A single tyrosine stands among the alanines, valines and leucines that line much of the helical binding surface on our target, a phasin domain-containing protein from Pyruvatibacter.

The target's sequence is: MAAAKKTTTKKTTTRRRPSAKKAAPKSPIRTAAHTVIDTVEANVVDGFKAVRATVDAKDLQAALDIQRKYAETALKRTRQGAEKVSGIASKAVKEASEPLVKRVQDVRTRVETNVNEALGRAA

We start from a two-helix minibinder of 73 residues: SEVETIIELVSELVSFAKEFVEFQQDFISKIEKLASKGSSRKDLIELAETFEAEYEEKFAGKIGKIAKKVDED

This is the structural model for those sequences.
Amino acid sequence: MAAAKKTTTKKTTTRRRPSAKKAAPKSPIRTAAHTVIDTVEANVVDGFKAVRATVDAKDLQAALDIQRKYAETALKRTRQGAEKVSGIASKAVKEASEPLVKRVQDVRTRVETNVNEALGRAA
Amino acid sequence: SEVETIIELVSELVSFAKEFVEFQQDFISKIEKLASKGSSRKDLIELAETFEAEYEEKFAGKIGKIAKKVDED
Repeated sequence: MAAAKKTTTKKTTTRRRPSAKKAAPKSPIRTAAHTVIDTVEANVVDGFKAVRATVDAKDLQAALDIQRKYAETALKRTRQGAEKVSGIASKAVKEASEPLVKRVQDVRTRVETNVNEALGRAA
Repeated sequence: SEVETIIELVSELVSFAKEFVEFQQDFISKIEKLASKGSSRKDLIELAETFEAEYEEKFAGKIGKIAKKVDED
């Protein structure tokens, strides 16, 4: 009569730790949208900062260094954001249809192509 | 479905990033040209002012569009 248990880890117990920061982030769409907005906003804000730093640079080579560093940072940030959102899509598709999986991979490829063309891949 | 919406958000990010990076690379190329010619900082400031105006016009509206999508939650 010592039977093994079937399901023991199905218990979702509410803890004393309420995460009442703001609205509870629930939907993958909301998380994805926030990731996109954060990525674009950071790139745009940093772009203005880079232009201002370029104006204040002591010479043209310093200006170039500022812009190259910004471009590299912005491209890495964009890649990270796209990978994060693509990962959200992959997790949301438990029984992924092959067309949806292919579309996610296609978008990742487009991100890498755009980044590589723009920077020349560390030339 | 919701997965398709998320995929569209990724597509929008990629499209935006492509335009953004192309503008940035054009700016870098122009700075490189000024540097190779030994141009002055006055020329750099003029170039930067032109770039800043185009940058604001193209991207300020896109920030608003993205913020609006988040608000439609």

All structures and binding outcomes here come from computational prediction, and none is measured. Each step mutates the current lead and is compared with it.

What happens if we make V21A/A48V in the starting binder? The variant scores about the same. Binder position 21 all but withdraws from the target's Leu75 and Ala118, while the new Val48 settles against target Val55. A small hydrophobic loss may offset a small gain, and we keep the starting design.

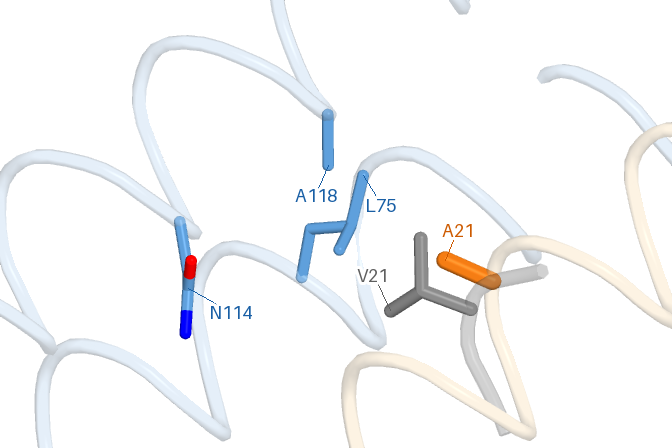
V21A near target Leu75, Asn114 and Ala118, with the old side chain gray, the new one orange and target residues blue. Dashes in these pictures mark polar contacts in a single prediction; the text goes by what most predictions agree on, which may be fewer bonds.

How does T5R/L13F/Q24R fare? The modelled interface improves greatly. Binder Phe13 keeps the leucine's contacts with target Val36, Thr39, Gly81 and Ala82 and adds Val40; the tiny glycine and alanine plausibly leave room for a ring. Binder Arg24 still hydrogen-bonds to target Gln67 and lies against Tyr70, but now also reaches the backbone of Gly47, bridging two stretches of the target. The binder's Arg5 only grazes target Ile29. We cannot divide the credit, and all three mutations enter the current lead.

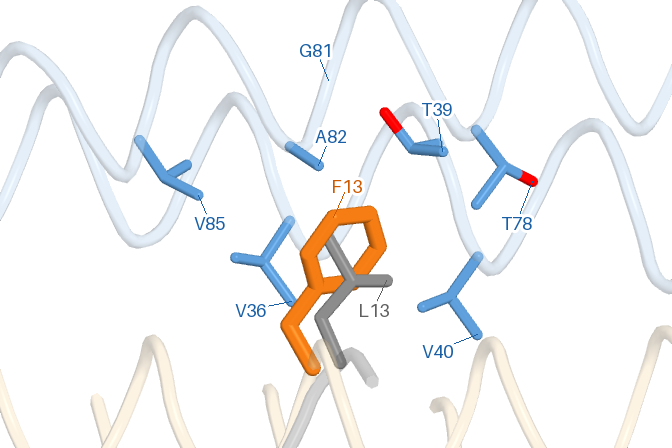
L13F among target Val36, Thr39, Val40, Gly81 and Ala82.

What do we get from R5Q/F20Q/I63Y? This variant is predicted to bind more weakly. Binder position 20 trades ring packing on target Asn43, Val44 and Tyr70 for a hydrogen bond to that tyrosine. Binder Gln5 rests on target Ile29, and binder Tyr63 exchanges target Glu41 for Ile37. The binder's Tyr55 also loses its hydrogen bonds to the backbone of target Asn43 and Val44, so the cost may lie partly beyond the mutated positions.

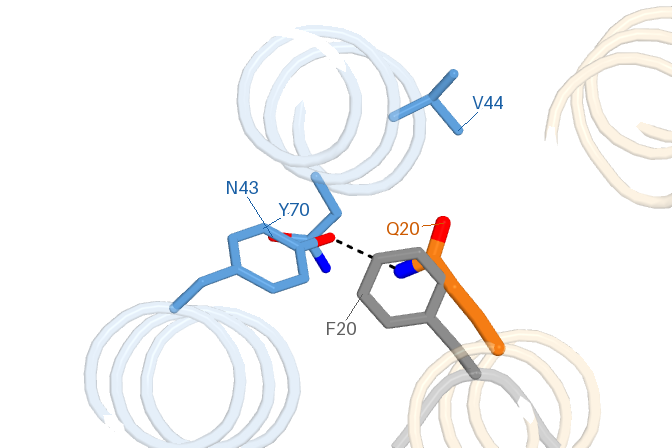
F20Q beside target Asn43, Val44 and Tyr70, with the old binder laid onto the new pose.

And what of A48L/F51M, both in the second helix? The pair is computed to be strongly unfavorable. Binder Leu48 reaches target Thr54 and Val55, but Met51 fails to hold the contact that Phe51 made with target Val51. Binder Arg24 also loses its bond to target Gly47. The flat ring may be needed as a support, or leucine may crowd a spot where valine seemed tolerable.

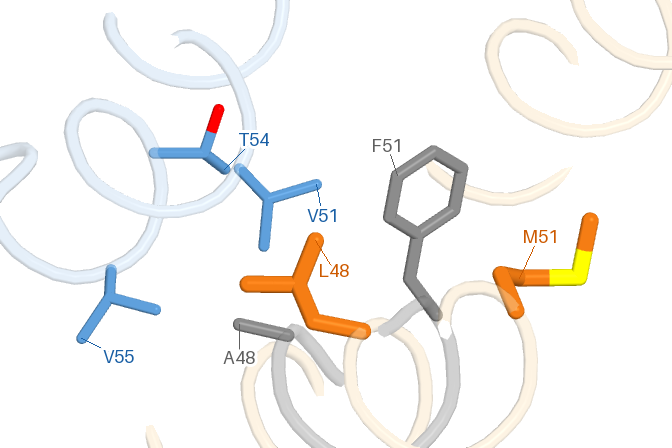
A48L/F51M facing target Val51, Thr54 and Val55.

Where does I28V/I31Q take us? It scores far below the current lead. The shorter binder Val28 retains target Gln67 but not Arg68, and binder Gln31 gives up packing on target Leu64 for a hydrogen bond to Thr54. Nearby, binder Leu34 leaves target Leu60. One polar bond seems a poor return for loosening this hydrophobic patch.

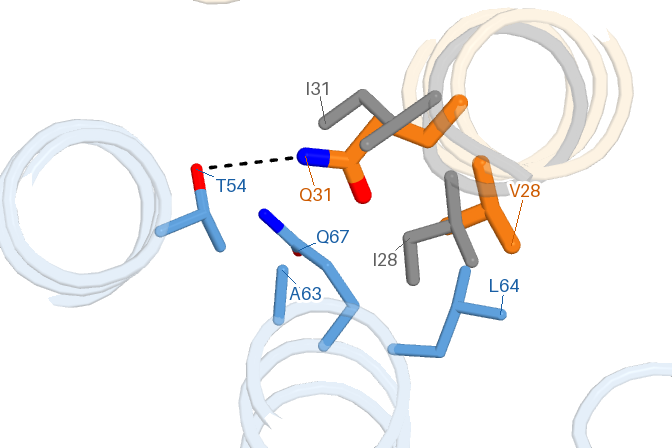
I28V/I31Q near target Thr54, Ala63, Leu64 and Gln67, with the old binder laid onto the new pose.

What does I6W/A17Q/I31Q do? It is expected to reduce affinity sharply. The variant cannot be placed reliably on the target, so we have no new contacts to read. In the current lead, binder Ile6 nestles among target Pro28, Ile29 and Ala89, Ala17 skims Thr78, and Ile31 covers Leu64. Tryptophan may be too bulky for its niche, though either glutamine could contribute.

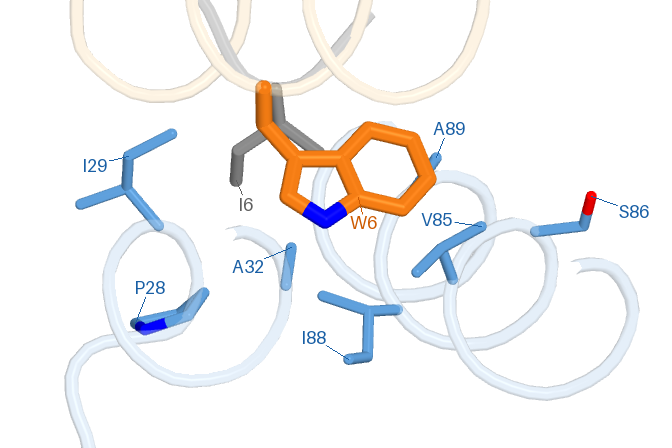
I6W near target Pro28, Ile29, Ala32 and Ala89, with the variant laid onto the earlier design's pose.

How about F16I/E52M? The modelled interface deteriorates. Binder Met52 touches target Phe48 and Val51 just as the glutamate did, so its extra hydrophobicity buys no new partner. Binder Ile16 keeps target Val40 but falls short of Val44, and the bond from binder Arg24 to target Gly47 disappears. The phenylalanine's reach may help hold this region in register.

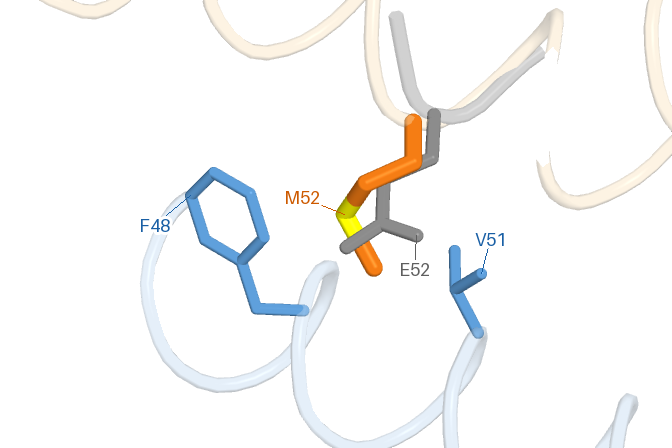
E52M against target Phe48 and Val51.

What follows from R5E/F16W/Q25R? The variant scores below the current lead. Binder Trp16 covers target Val40 and Asn43 in place of Val40 and Val44. Binder Arg25 gains a hydrogen bond to the backbone of target Ala118, while Glu5, like the arginine before it, hardly meets target Ile29. Again binder Arg24 leaves target Gly47, suggesting that a larger side chain at 16 fits no more comfortably than a smaller one.

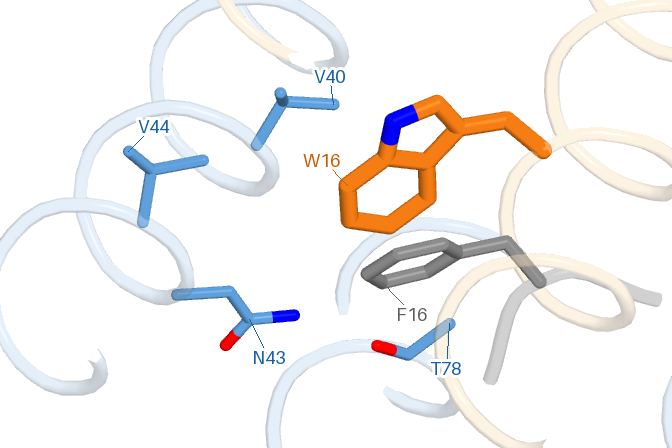
F16W beside target Val40, Asn43, Val44 and Thr78.

What would you expect of R41M/I63Y/I66Y? The combination is computed to be unfavorable. Binder Met41 replaces hydrogen bonds to the backbone of target Val55 and Ala57 with packing on Asp59 and Leu60. Binder Tyr63 merely keeps the isoleucine's partners, target Val40 and Glu41, and binder Tyr66 loses target Ile37. The two rings may fit poorly against that helix, and binder Arg24 once more parts from target Gly47.

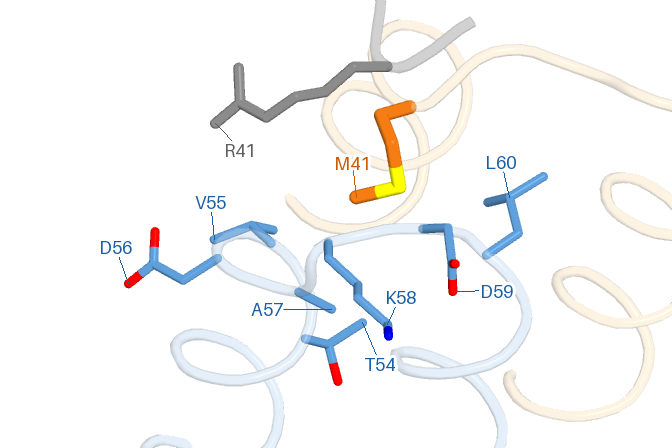
R41M along the target stretch from Thr54 to Leu60.

How does the binder respond to V3L/F27W/Y55W? It is predicted to bind much more weakly. Binder Leu3 shifts from target Ala92 toward Leu100, and binder Trp27 adds a hydrogen bond to target Gln67. Binder Trp55 stays on target Val44 and Phe48 but loses Gly47, along with the tyrosine's bonds to the backbone of Asn43 and Val44. Tryptophan has no hydroxyl and a broader ring, which may suit this close approach badly.

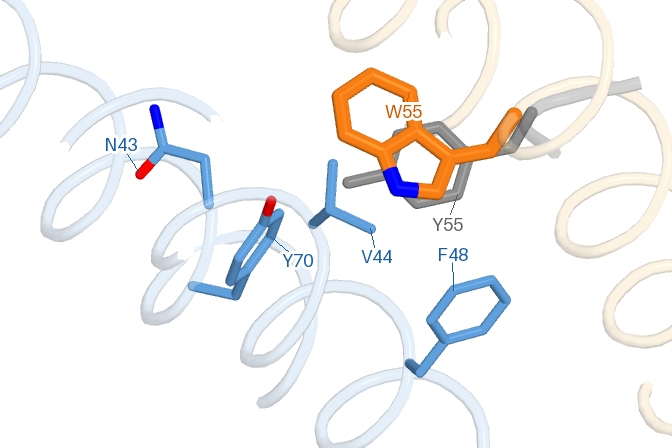
Y55W among target Asn43, Val44, Phe48 and Tyr70, with the old binder laid onto the new pose.

What comes of F13E/R24N/I31M? The modelled interface deteriorates severely. Binder Glu13 brings a charge into a largely nonpolar hollow and touches only target Val36 and Thr78. Binder Asn24 still meets target Tyr70 but no longer bonds to Gly47 or Gln67. Binder Met31 spreads from target Leu64 onto Thr54, Ala63 and Gln67, apparently without making up for those losses.

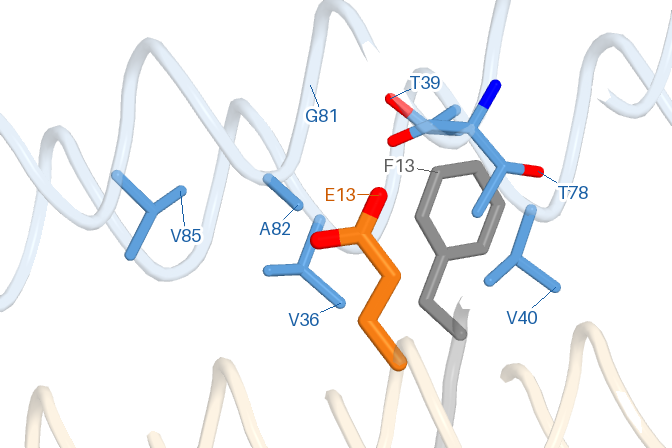
F13E among target Val36, Thr39, Val40, Thr78, Gly81 and Ala82.

And if we try S39G/R41M? The pair is expected to enhance affinity. Binder Met41 again exchanges backbone hydrogen bonds for packing on target Asp59 and Leu60, and a flexible nonpolar chain is a reasonable partner for that leucine. Gly39, in the binder's loop, scarcely touches target Leu60, just like the serine, but may ease the turn. The earlier setback with R41M therefore probably owed more to the tyrosines. Both mutations are carried forward.

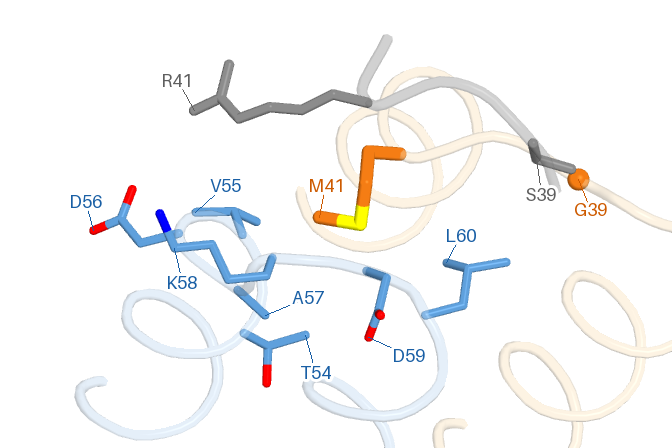
S39G/R41M near target Val55, Ala57, Asp59 and Leu60.

What is the effect of I7Y/R24Q/I63L? The variant scores below the new lead. Binder Gln24 holds on to target Gln67 and Tyr70 and picks up Ala71, but loses Gly47, presumably for lack of length. Binder Tyr7 keeps target Arg103 while leaving Leu100 and Val104, and binder Leu63 swaps target Glu41 for Ile37. This fits a role for the arginine's bridge without isolating it.

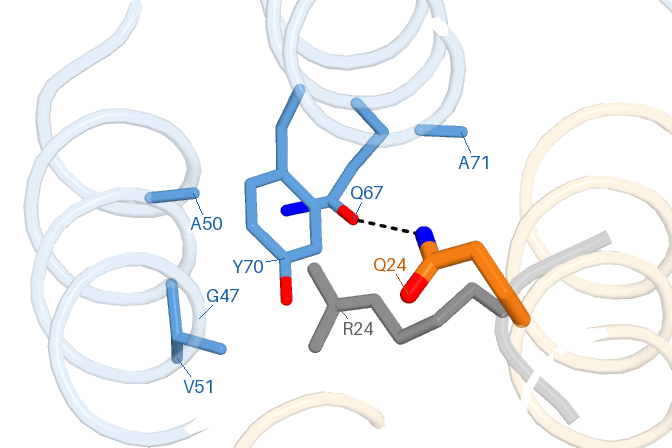
R24Q near target Gly47, Gln67, Tyr70 and Ala71.

Where do we land with E2V/L9A/S15Y? These mutations are computed to be highly unfavorable. Binder Val2 cannot make the glutamate's hydrogen bonds to target Ser27 and the Ile29 backbone, and binder Tyr15 drops the serine's bond to target Arg110. Binder Ala9 abandons target Ala32 and Ala33 and only brushes Val36. Each mutation removes something, so the early part of the first helix probably loses its grip.

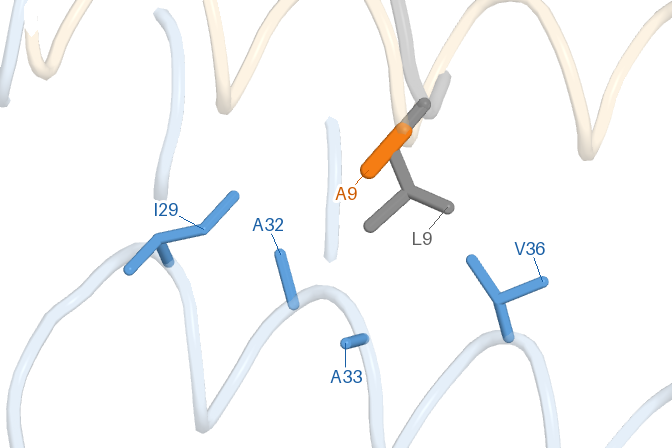
L9A opposite target Ile29, Ala32, Ala33 and Val36.

What about I7V/F20N/V21M? This design is predicted to bind more tightly. Binder Asn20 gives up the ring's packing to hydrogen-bond with target Tyr70, binder Met21 moves from target Ala118 to Ala71, and binder Val7 has no lasting contact. Around them, binder Phe13 gains target Thr78, and Phe16 gains target Asn43 and Val44. A smaller residue at 20 may let those rings settle. Yet glutamine made a bond to the same tyrosine in a variant that fared worse, so that bond alone is no explanation. All three mutations join the current lead.

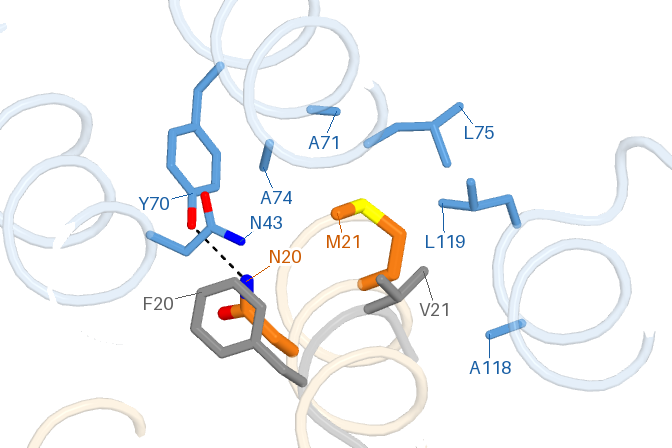
F20N/V21M near target Asn43, Tyr70, Ala71 and Ala118.

How does S11K/A17S/D73Q compare? It scores level with the current lead. Binder Lys11 skims target Arg110, binder Ser17 skims target Thr78 and Val115, and the terminal Gln73 rests on target Ile29 as binder Leu9 leaves it. These contacts look too marginal to matter, and the mutations are not kept.

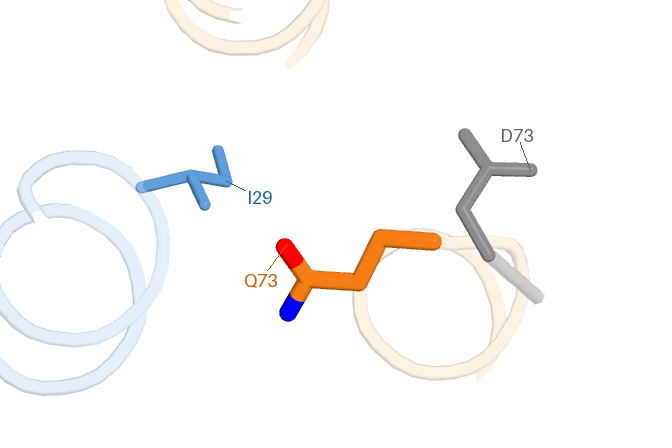
D73Q beside target Ile29.

What does E8D/V10A/V70A bring? Predicted affinity is essentially unchanged. Binder Asp8 forms a salt bridge with target Arg103, while binder Ala10 loses target Val85 but keeps Val107, and binder Ala70 nearly lets go of target Ala33. The charge pair may compensate for thinner packing, or none of these contacts may count for much. The lead stays.

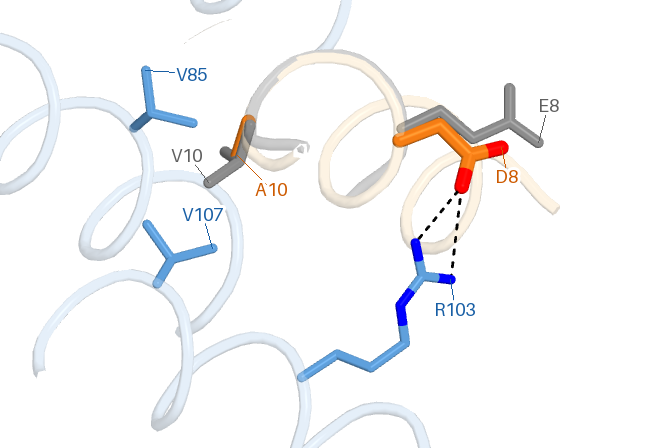
E8D/V10A near target Val85, Arg103 and Val107, with the old binder laid onto the new pose.

What happens with L9W/M21I/Q25L? The modelled interface is about as good as before. Binder Trp9 keeps target Ile29 and Ala33 but not Ala32. Binder Ile21 adds target Leu75 and Ala118, and binder Leu25 meets target Ala118, Arg121 and Ala122. Meanwhile, binder Glu2 loses its bond to the target's Ile29 backbone. The extra hydrophobic coverage yields no net gain, and these mutations are set aside.

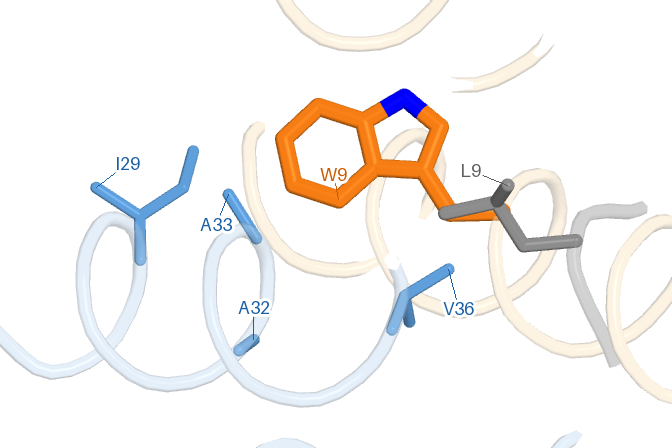
L9W against target Ile29, Ala32, Ala33 and Val36.

The best design overall thus carries T5R/I7V/L13F/F20N/V21M/Q24R/S39G/R41M. It scores far above the start, and its interface is predicted with confidence.

Its sequence is: SEVERIVELVSEFVSFAKENMEFRQDFISKIEKLASKGGSMKDLIELAETFEAEYEEKFAGKIGKIAKKVDED

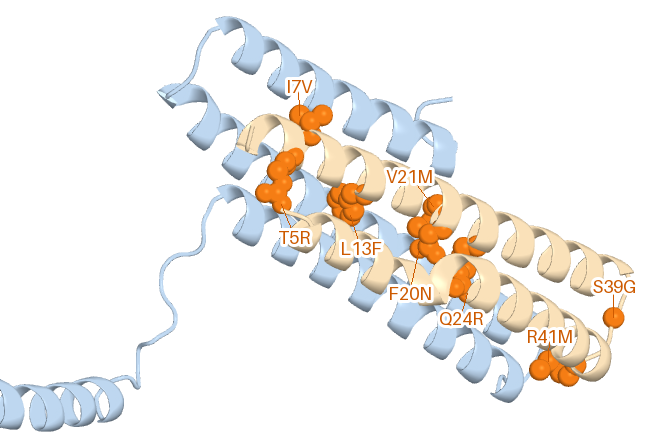
The final complex, with the target pale blue, the binder pale orange and side chains that differ from the start as orange spheres.

So what does this target want? With the caution that mutations always came in groups, the predictions favor a long hydrophobic face with a few well-placed polar groups. At its center, they favor binder Phe13 in the hollow between target Val36 and Gly81, Phe16 on target Val40 and Val44, and Tyr55 beside target Gly47 and Phe48. A long hydrogen-bond donor, binder Arg24, spans target Gly47 and Gln67, and a small amide, binder Asn20, can engage target Tyr70. At one end, binder Glu2, Ile6 and Leu9 hold the region around target Ile29. Toward the other, binder Ile28, Ile31, Met41 and Phe51 cover target Arg68, Leu64, Leu60 and Val51, respectively.

The predictions argue against a charge at binder position 13, a shorter side chain at 24, glutamine at 31, alanine at 9, tryptophan at 6, 16 or 55, and tyrosine at 63 or 66. Above all, they discourage adding peripheral contacts at the expense of the bridge from binder Arg24 to target Gly47, whose loss recurs among the variants that score lower.